# A helical minibinder against an AtuA-like ferredoxin-fold protein

The target is a bacterial AtuA-like ferredoxin-fold domain-containing protein, or possibly one domain of it: MRIQLVRIAHARGGDKGDKADLGLFAYDVATYAVLKREVSAERVAAHFAGIAKGKVECFPLDNLLALKFVLHEALDGGAARSLRSDNLGKSLAAGLLRMEIEVPDDFPLRHPGPI

The starting design is a 94-residue minibinder: SSELFEELYEELLKIFKKFGLPPEFAKIILEVVVDFMKNKKVEDDDEQEFIIDSVLDAVFERLRPDDKDPEKFNKVKKLVKKVVKRFIKKIKKN

Predicted starting complex, target first:
Amino acid sequence: MRIQLVRIAHARGGDKGDKADLGLFAYDVATYAVLKREVSAERVAAHFAGIAKGKVECFPLDNLLALKFVLHEALDGGAARSLRSDNLGKSLAAGLLRMEIEVPDDFPLRHPGPI
Amino acid sequence: SSELFEELYEELLKIFKKFGLPPEFAKIILEVVVDFMKNKKVEDDDEQEFIIDSVLDAVFERLRPDDKDPEKFNKVKKLVKKVVKRFIKKIKKN
Repeated sequence: MRIQLVRIAHARGGDKGDKADLGLFAYDVATYAVLKREVSAERVAAHFAGIAKGKVECFPLDNLLALKFVLHEALDGGAARSLRSDNLGKSLAAGLLRMEIEVPDDFPLRHPGPI
Repeated sequence: SSELFEELYEELLKIFKKFGLPPEFAKIILEVVVDFMKNKKVEDDDEQEFIIDSVLDAVFERLRPDDKDPEKFNKVKKLVKKVVKRFIKKIKKN
């Protein structure tokens, strides 16, 4: 079945300059395995293509069941830069949680959605 | 070297013990730092600092399940970030 990430994970975001960082956190090992397989740097880059123009890096933190993403050039330049708020990282974390992935049918869900 | 990693571990251990937090957190952070230094070839110092800050934020997000004192956890996180950044600068000089 196809679900949004919010159904099985939570996310946190931050930013500095034109970079954003997103943490994606699994609640258990089975969920982490699904996230690590399905949520690649390439897919995150495609998901944010209208916003982040630079590279996306993924840092798996296996002992924490978390994926850390760094988004370079997180806004597409000058005009978008003037509209940025102090909450850019939080907005991108919510945006990440809207990404859809394929999970096994009957996979345990933890949160309501879609968002 | 292993001697610098042992120094980092002892500094982290002192921080967690001082604030009444589980000393096991020091080992978890050490393992994350070791993994970061082995597997990440980031040459730009500012980029490296941003990435390690981001990684440590993820560590502390995971480690705070029952904390009734979020200001204490934020203070400890800031101290750990300072110690880790100083350590990384030492390693790069060698």

The site lies mostly on the target's β-strands. It combines a hydrophobic patch (F25, F59, L61, V70 and the helical L64) with charged residues such as R12, K16, K19, D21, E57 and K68. The binder lays helix 3 across this surface, with helix 2 alongside. All structures here are computed, and every verdict on binding comes from prediction rather than experiment.

Substitutions always refer to the binder. Each variant is made from, and compared with, the best design so far, called the reference.

## Helix 3 against the strands

With E47K and F50H, the modelled interface deteriorates. In the reference, binder E47 sits near the like-charged target E57, while binder F50 packs against target K16, K19, D21 and V70. Lysine might seem a remedy for the repulsion, but the variant cannot be placed reliably on the target. The smaller, more polar histidine may cover that surface poorly, though the two effects cannot be separated.

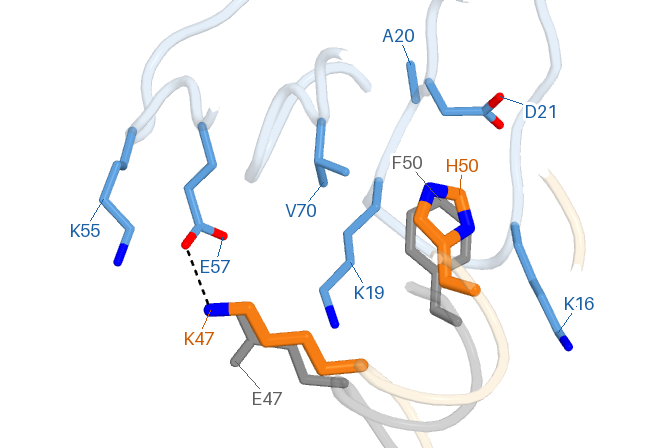
F50H and E47K near target K16, K19, D21, E57 and V70, with old side chains in gray, new ones in orange and target residues in blue. Here and below, any dashes link polar atoms that lie close in one sampled model; the text counts only contacts that most of the models share.

E24S and S54A leave the modelled interface about level. Position 24, on helix 2, has no lasting contact with the target in either form. Binder S54 hydrogen-bonds to target D21 and K68, whereas alanine only packs against D21, and binder F50 loses its own contact with D21. The serine's hydrogen bonds therefore seem dispensable, but with no gain the reference stays.

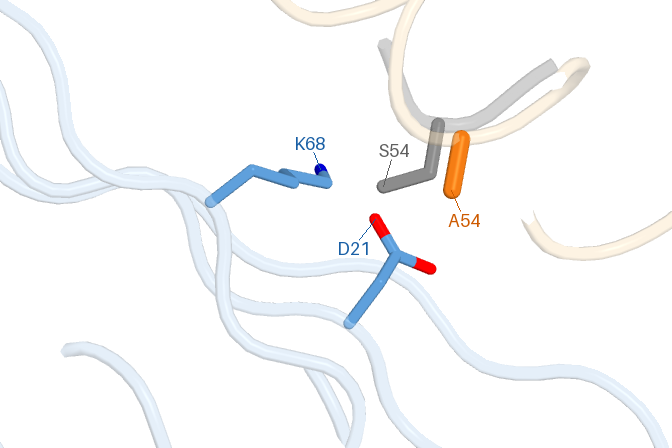
S54A beside target D21 and K68.

The modelled interface deteriorates under V59D and R62L. Binder V59 rests on target L64. Binder R62 packs against target F25 and L64 and hydrogen-bonds to the backbone of A26, L64 and L65. The variant has no dependable pose, plausibly because aspartate puts a charge against a hydrophobic residue and leucine cannot supply arginine's side-chain hydrogen bonds.

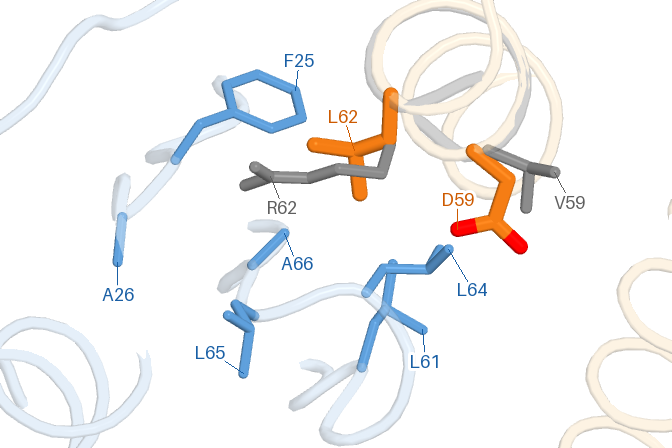
R62L and V59D laid onto the earlier design's pose, near target F25, A26, L64 and L65.

Combining F50L, V55I, E61V and R64I also makes the modelled interface deteriorate, leaving the binder's position uncertain. The substitutions remove the aromatic ring at 50, alter the valine that touches target L61, and replace binder E61, which forms a salt bridge with target R12 and a hydrogen bond with H10. Binder R64, in a loop, has no regular partner to lose. Added hydrophobicity does not help here, but no single substitution can be blamed.

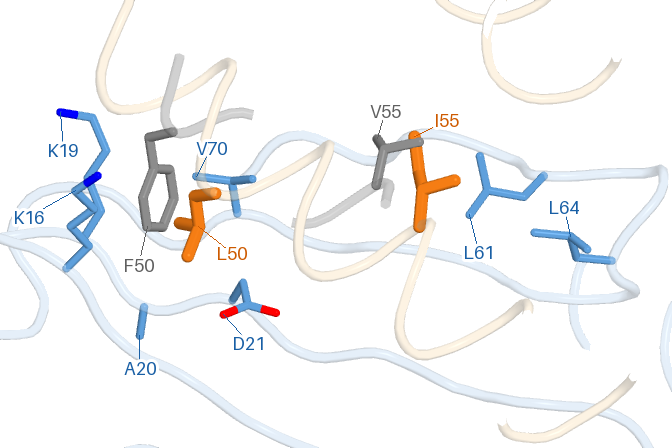
F50L and V55I near target K16, K19, D21, L61 and V70.

## Helix 2 and the neighbouring face of helix 3

With F25Y, I28D, N39K and F50Y, the modelled interface improves. Binder Y50 keeps the ring's packing against target K16, K19 and V70 and adds a hydrogen bond to D21, a natural use for a hydroxyl beside a carboxylate. On helix 2, binder I28 only grazes target N63 and L64, whereas D28 packs on L64 and makes a backbone hydrogen bond to N63. Binder K39 reaches the backbone of target C58, where asparagine had no stable contact, and position 25 stays out of the interface.

Nearby, binder V32 gains contact with target L61 and binder V55 with target F59, while binder S54 loses its side-chain hydrogen bond to target K68. The credit belongs to the set, and all four substitutions enter the new reference.

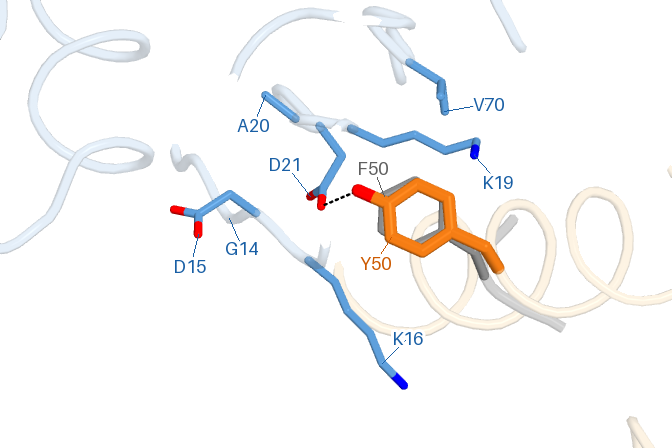
F50Y among target K16, K19, D21 and V70.

E31K, I51E, S54K and E61L together cause the modelled interface to deteriorate. In the reference, binder E31 hydrogen-bonds to target N63, binder I51 packs on target F59, binder S54 lies against target D21 and K68, and binder E61 pairs with target R12. No trustworthy pose emerges. Likely costs include a charge against the target's F59 ring, a long lysine crowded near its K68, and the missing salt bridge.

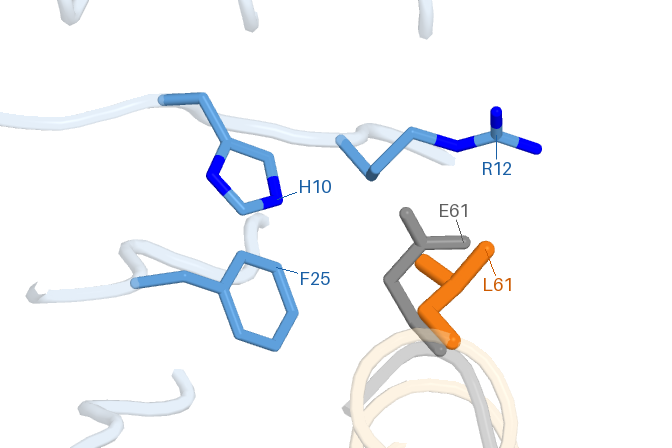
E61L laid onto the earlier design's pose, beside target H10, R12 and F25.

The modelled interface deteriorates with I51L and A58V, conservative as both are. Binder I51 touches target F59, and binder A58 fits against target F25 and K68. The prediction no longer settles on a binding mode. A change of shape at either position may disturb the fit, but the contacts do not reveal which matters.

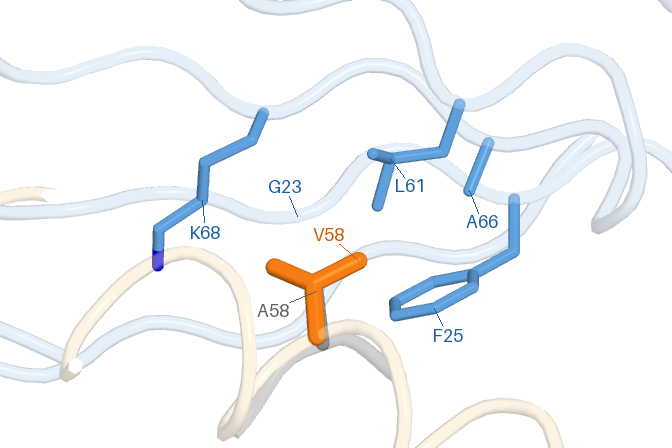
A58V near target F25, L61 and K68.

For D28T, E31N, K39V and E47Q, the modelled interface again deteriorates, and the docking becomes unreliable. The helix 2 substitutions replace the residues that hydrogen-bond to target N63 and the C58 backbone. Binder E47 is close to target E57, but in this reference it also packs on K19 and H72 and forms a salt bridge with K55. Glutamine would sacrifice that attraction along with the repulsion, so disturbing several polar contacts at once may explain the result.

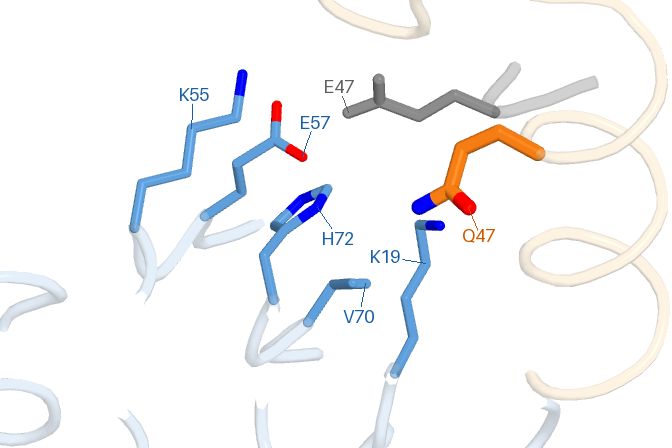
E47Q near target K19, K55, E57 and H72.

## The middle of helix 3

E11A and S54A improve the modelled interface greatly, and both are carried forward. The contacts do not explain the gain. Position 11, on helix 1, stays clear of the target, and binder A54, like the serine before it, packs on target D21 and makes a backbone hydrogen bond to K68. Alanine favors helices, so it may steady the binder. However, S54A brought no gain alongside E24S in the starting design, so its partner substitution or the altered background may matter.

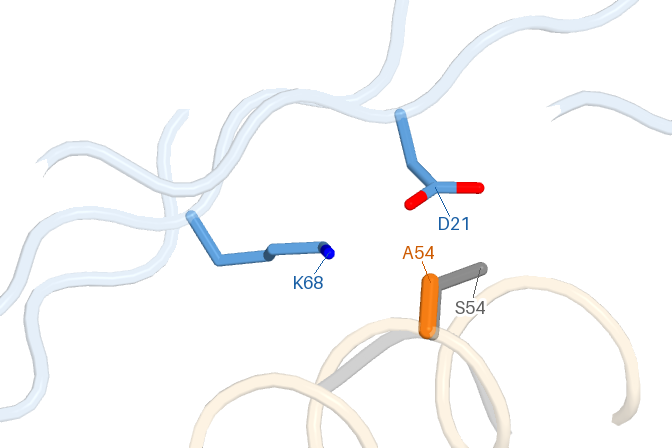
S54A next to target D21 and K68.

Under A54E and E61K, the modelled interface deteriorates sharply, with no credible placement of the binder. Both substitutions set like charges together: glutamate replaces the alanine lying against target D21, and lysine replaces the salt-bridge partner of target R12. Repulsion is a reasonable inference, perhaps compounded by crowding at position 54.

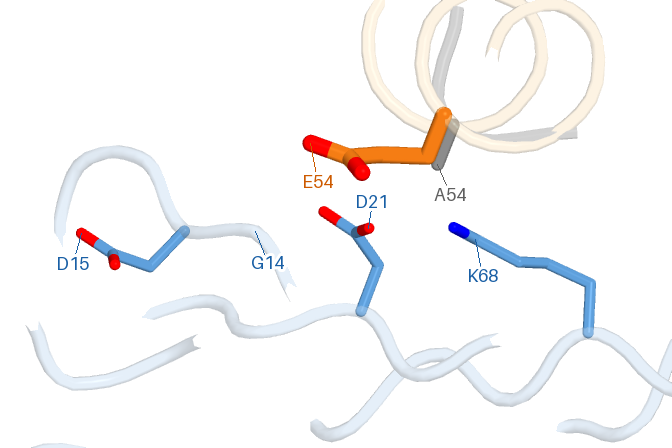
A54E laid onto the earlier design's pose, near target D21 and K68.

The pair V55L and E61D improves the modelled interface and joins the reference. Binder V55 touches target F59, and the longer leucine reaches K68 as well, whose aliphatic stem can serve as a packing surface. Binder D61 still packs against target R12 and F25 but gives up the salt bridge, and binder I51 loses contact with target V70. Better filling at 55 may be responsible, although it is not tested alone. The salt bridge itself is evidently not required.

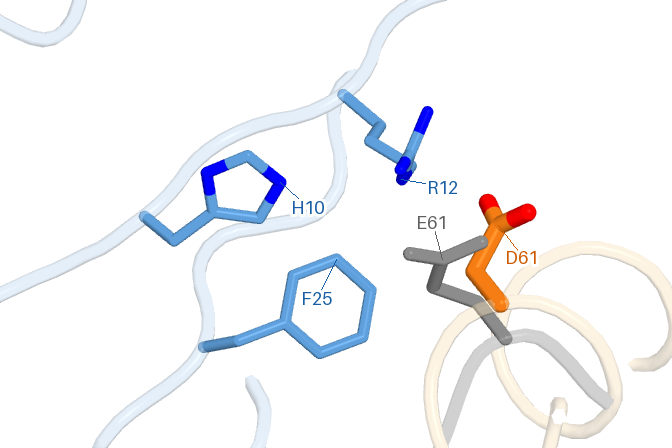
E61D beside target H10, R12 and F25.

## Around the target's F59 and L61

With V32A and P65E, the modelled interface deteriorates. Binder V32 packs against target L61, which alanine scarcely reaches, and binder L63 loses its contact with target L64. Neither proline nor glutamate at loop position 65 holds on to the target. Thinner hydrophobic packing could account for the decline, as could a looser loop without its proline.

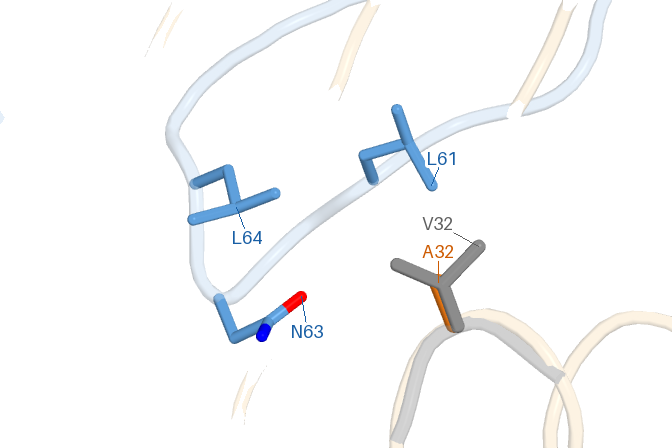
V32A near target L61, N63 and L64.

D28V, E31K, A54G and L55V bring a steep deterioration of the modelled interface. The first two replace the binder's hydrogen-bonding partners for target N63. Glycine removes the methyl group against target D21 and tends to destabilize helices, while valine shortens the side chain that spans target F59 and K68. The variant finds no convincing pose, and any of these could contribute.

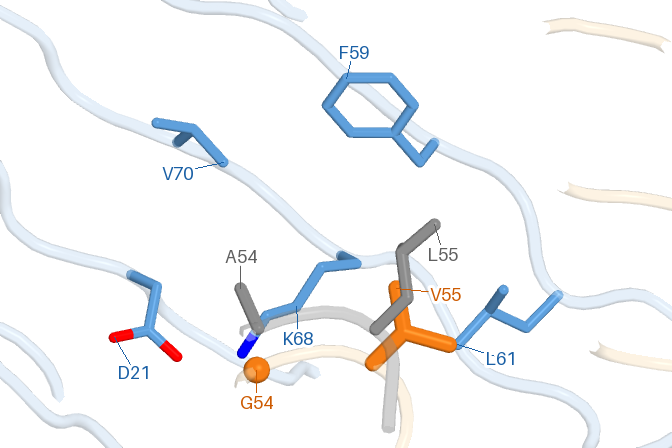
L55V and A54G near target D21, F59 and K68.

The modelled interface deteriorates markedly with D35A and I51F. Binder D35 only brushes target P60, and alanine loses even that. Binder F51 keeps isoleucine's contact with target F59 and adds V70. Meanwhile, binder E47 loses its salt bridge to target K55 and its packing on H72, and binder K40 comes near the like-charged target K55. The larger ring may gain packing at the expense of its neighbours, though an effect of D35A cannot be excluded.

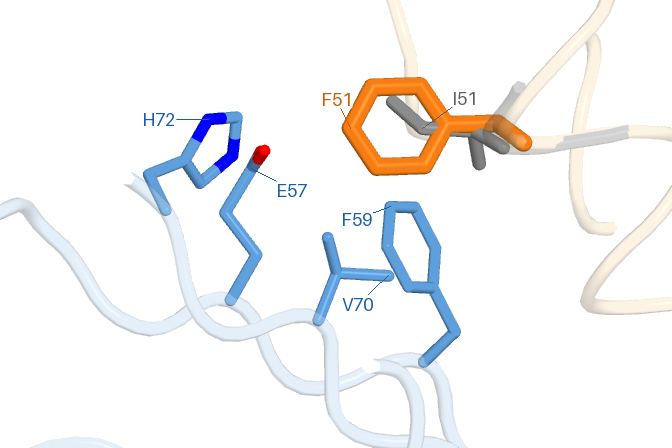
I51F among target E57, F59, V70 and H72.

V32Y with E47I likewise produces a large deterioration in the modelled interface, and the pose is left in doubt. Tyrosine may be too bulky for the space that valine fills against target L61. Isoleucine at 47 cannot maintain glutamate's salt bridge with target K55, and it puts a nonpolar group beside target E57 and H72.

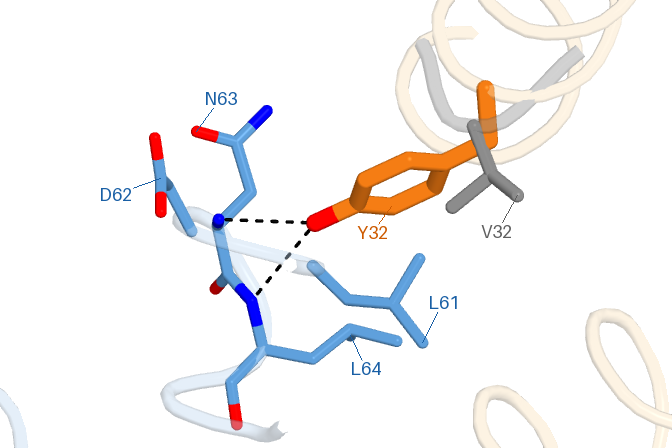
V32Y near target L61, D62, N63 and L64.

Pairing I51F with A58T leaves the modelled interface essentially unchanged, so neither is kept. Binder F51 again touches target F59 and V70, binder K40 again approaches target K55, and binder E47 loses its contacts, this time including the unfavorable one with target E57. Binder T58 extends alanine's packing on target F25 to L61 and K68, and hydrogen-bonds to K68.

Either threonine offsets a cost of phenylalanine, or D35A caused much of the earlier decline. Threonine is close to valine in shape, so size alone is also a poor explanation for the result with I51L and A58V.

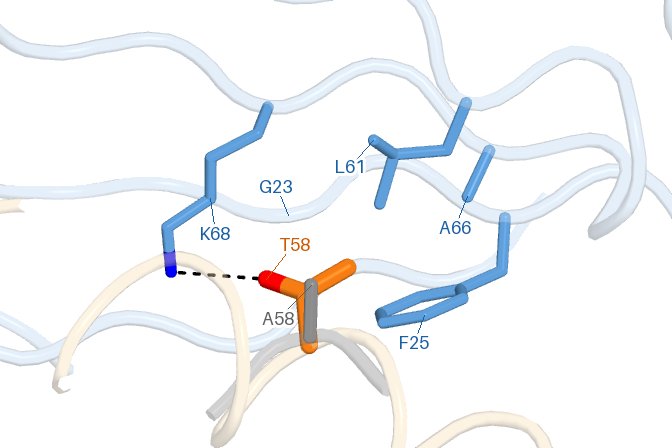
A58T near target F25, L61 and K68.

After E31K and E47Y, the modelled interface holds roughly steady, and the reference is retained. Binder K31 still packs on target N63 but lacks glutamate's hydrogen bond. Binder Y47 exchanges the salt bridge with target K55 for packing on K19, E57 and H72, with hydrogen bonds to E57 and H72. Elsewhere, binder F36 loses target F59, and binder Y50 loses its packing on target K16 and its hydrogen bond to the D21 backbone. Gains and losses appear to cancel, and E31K is tolerated in this company.

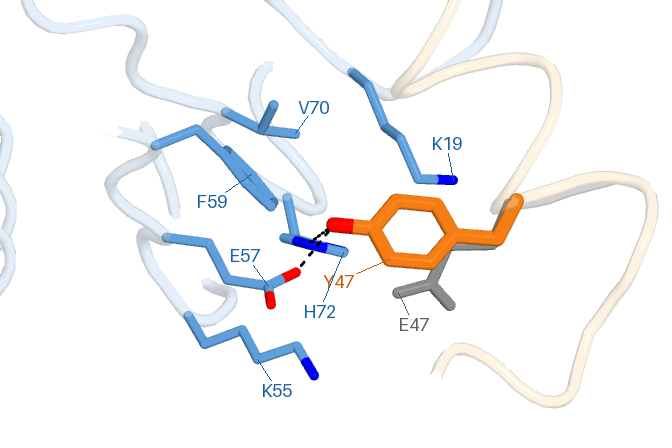
E47Y among target K19, K55, E57 and H72.

## The whole interface

The best design carries E11A, F25Y, I28D, N39K, F50Y, S54A, V55L and E61D. Its modelled interface is greatly improved over the start and is predicted with confidence.

Its sequence is: SSELFEELYEALLKIFKKFGLPPEYAKDILEVVVDFMKKKKVEDDDEQEYIIDALLDAVFDRLRPDDKDPEKFNKVKKLVKKVVKRFIKKIKKN

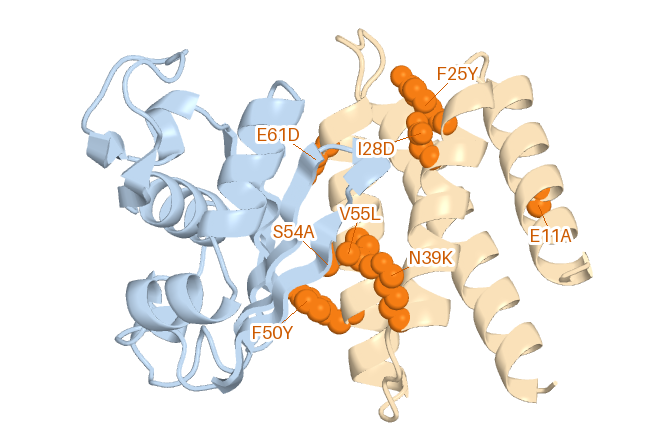
The whole final complex, with the target in pale blue, the binder in pale orange and side chains that differ from the start as orange spheres.

The predictions favor a closely fitted hydrophobic centre, with binder V32 on target L61, binder F36, I51 and L55 on target F59, and binder V59 and L63 on target L64. Around it, they favor tyrosine at binder position 50 to pack and hydrogen-bond at target D21, alanine at 54, and alanine or threonine at 58. At the edges, the best design uses binder R62 to bond to the target backbone, an acidic residue at 61 beside target R12, and binder D28 and E31 against target N63. Position 47 appears to suit a side chain with polar partners, either glutamate for target K55 or tyrosine for target E57 and H72.

The predictions disfavor variants that put charges at binder positions 51, 54 or 59, shrink or greatly enlarge V32, place histidine or leucine at 50, or replace R62 or the acid at 61 with a hydrophobic residue. Because every substitution came with others, these preferences are inferences from combinations, and all remain to be tested by experiment.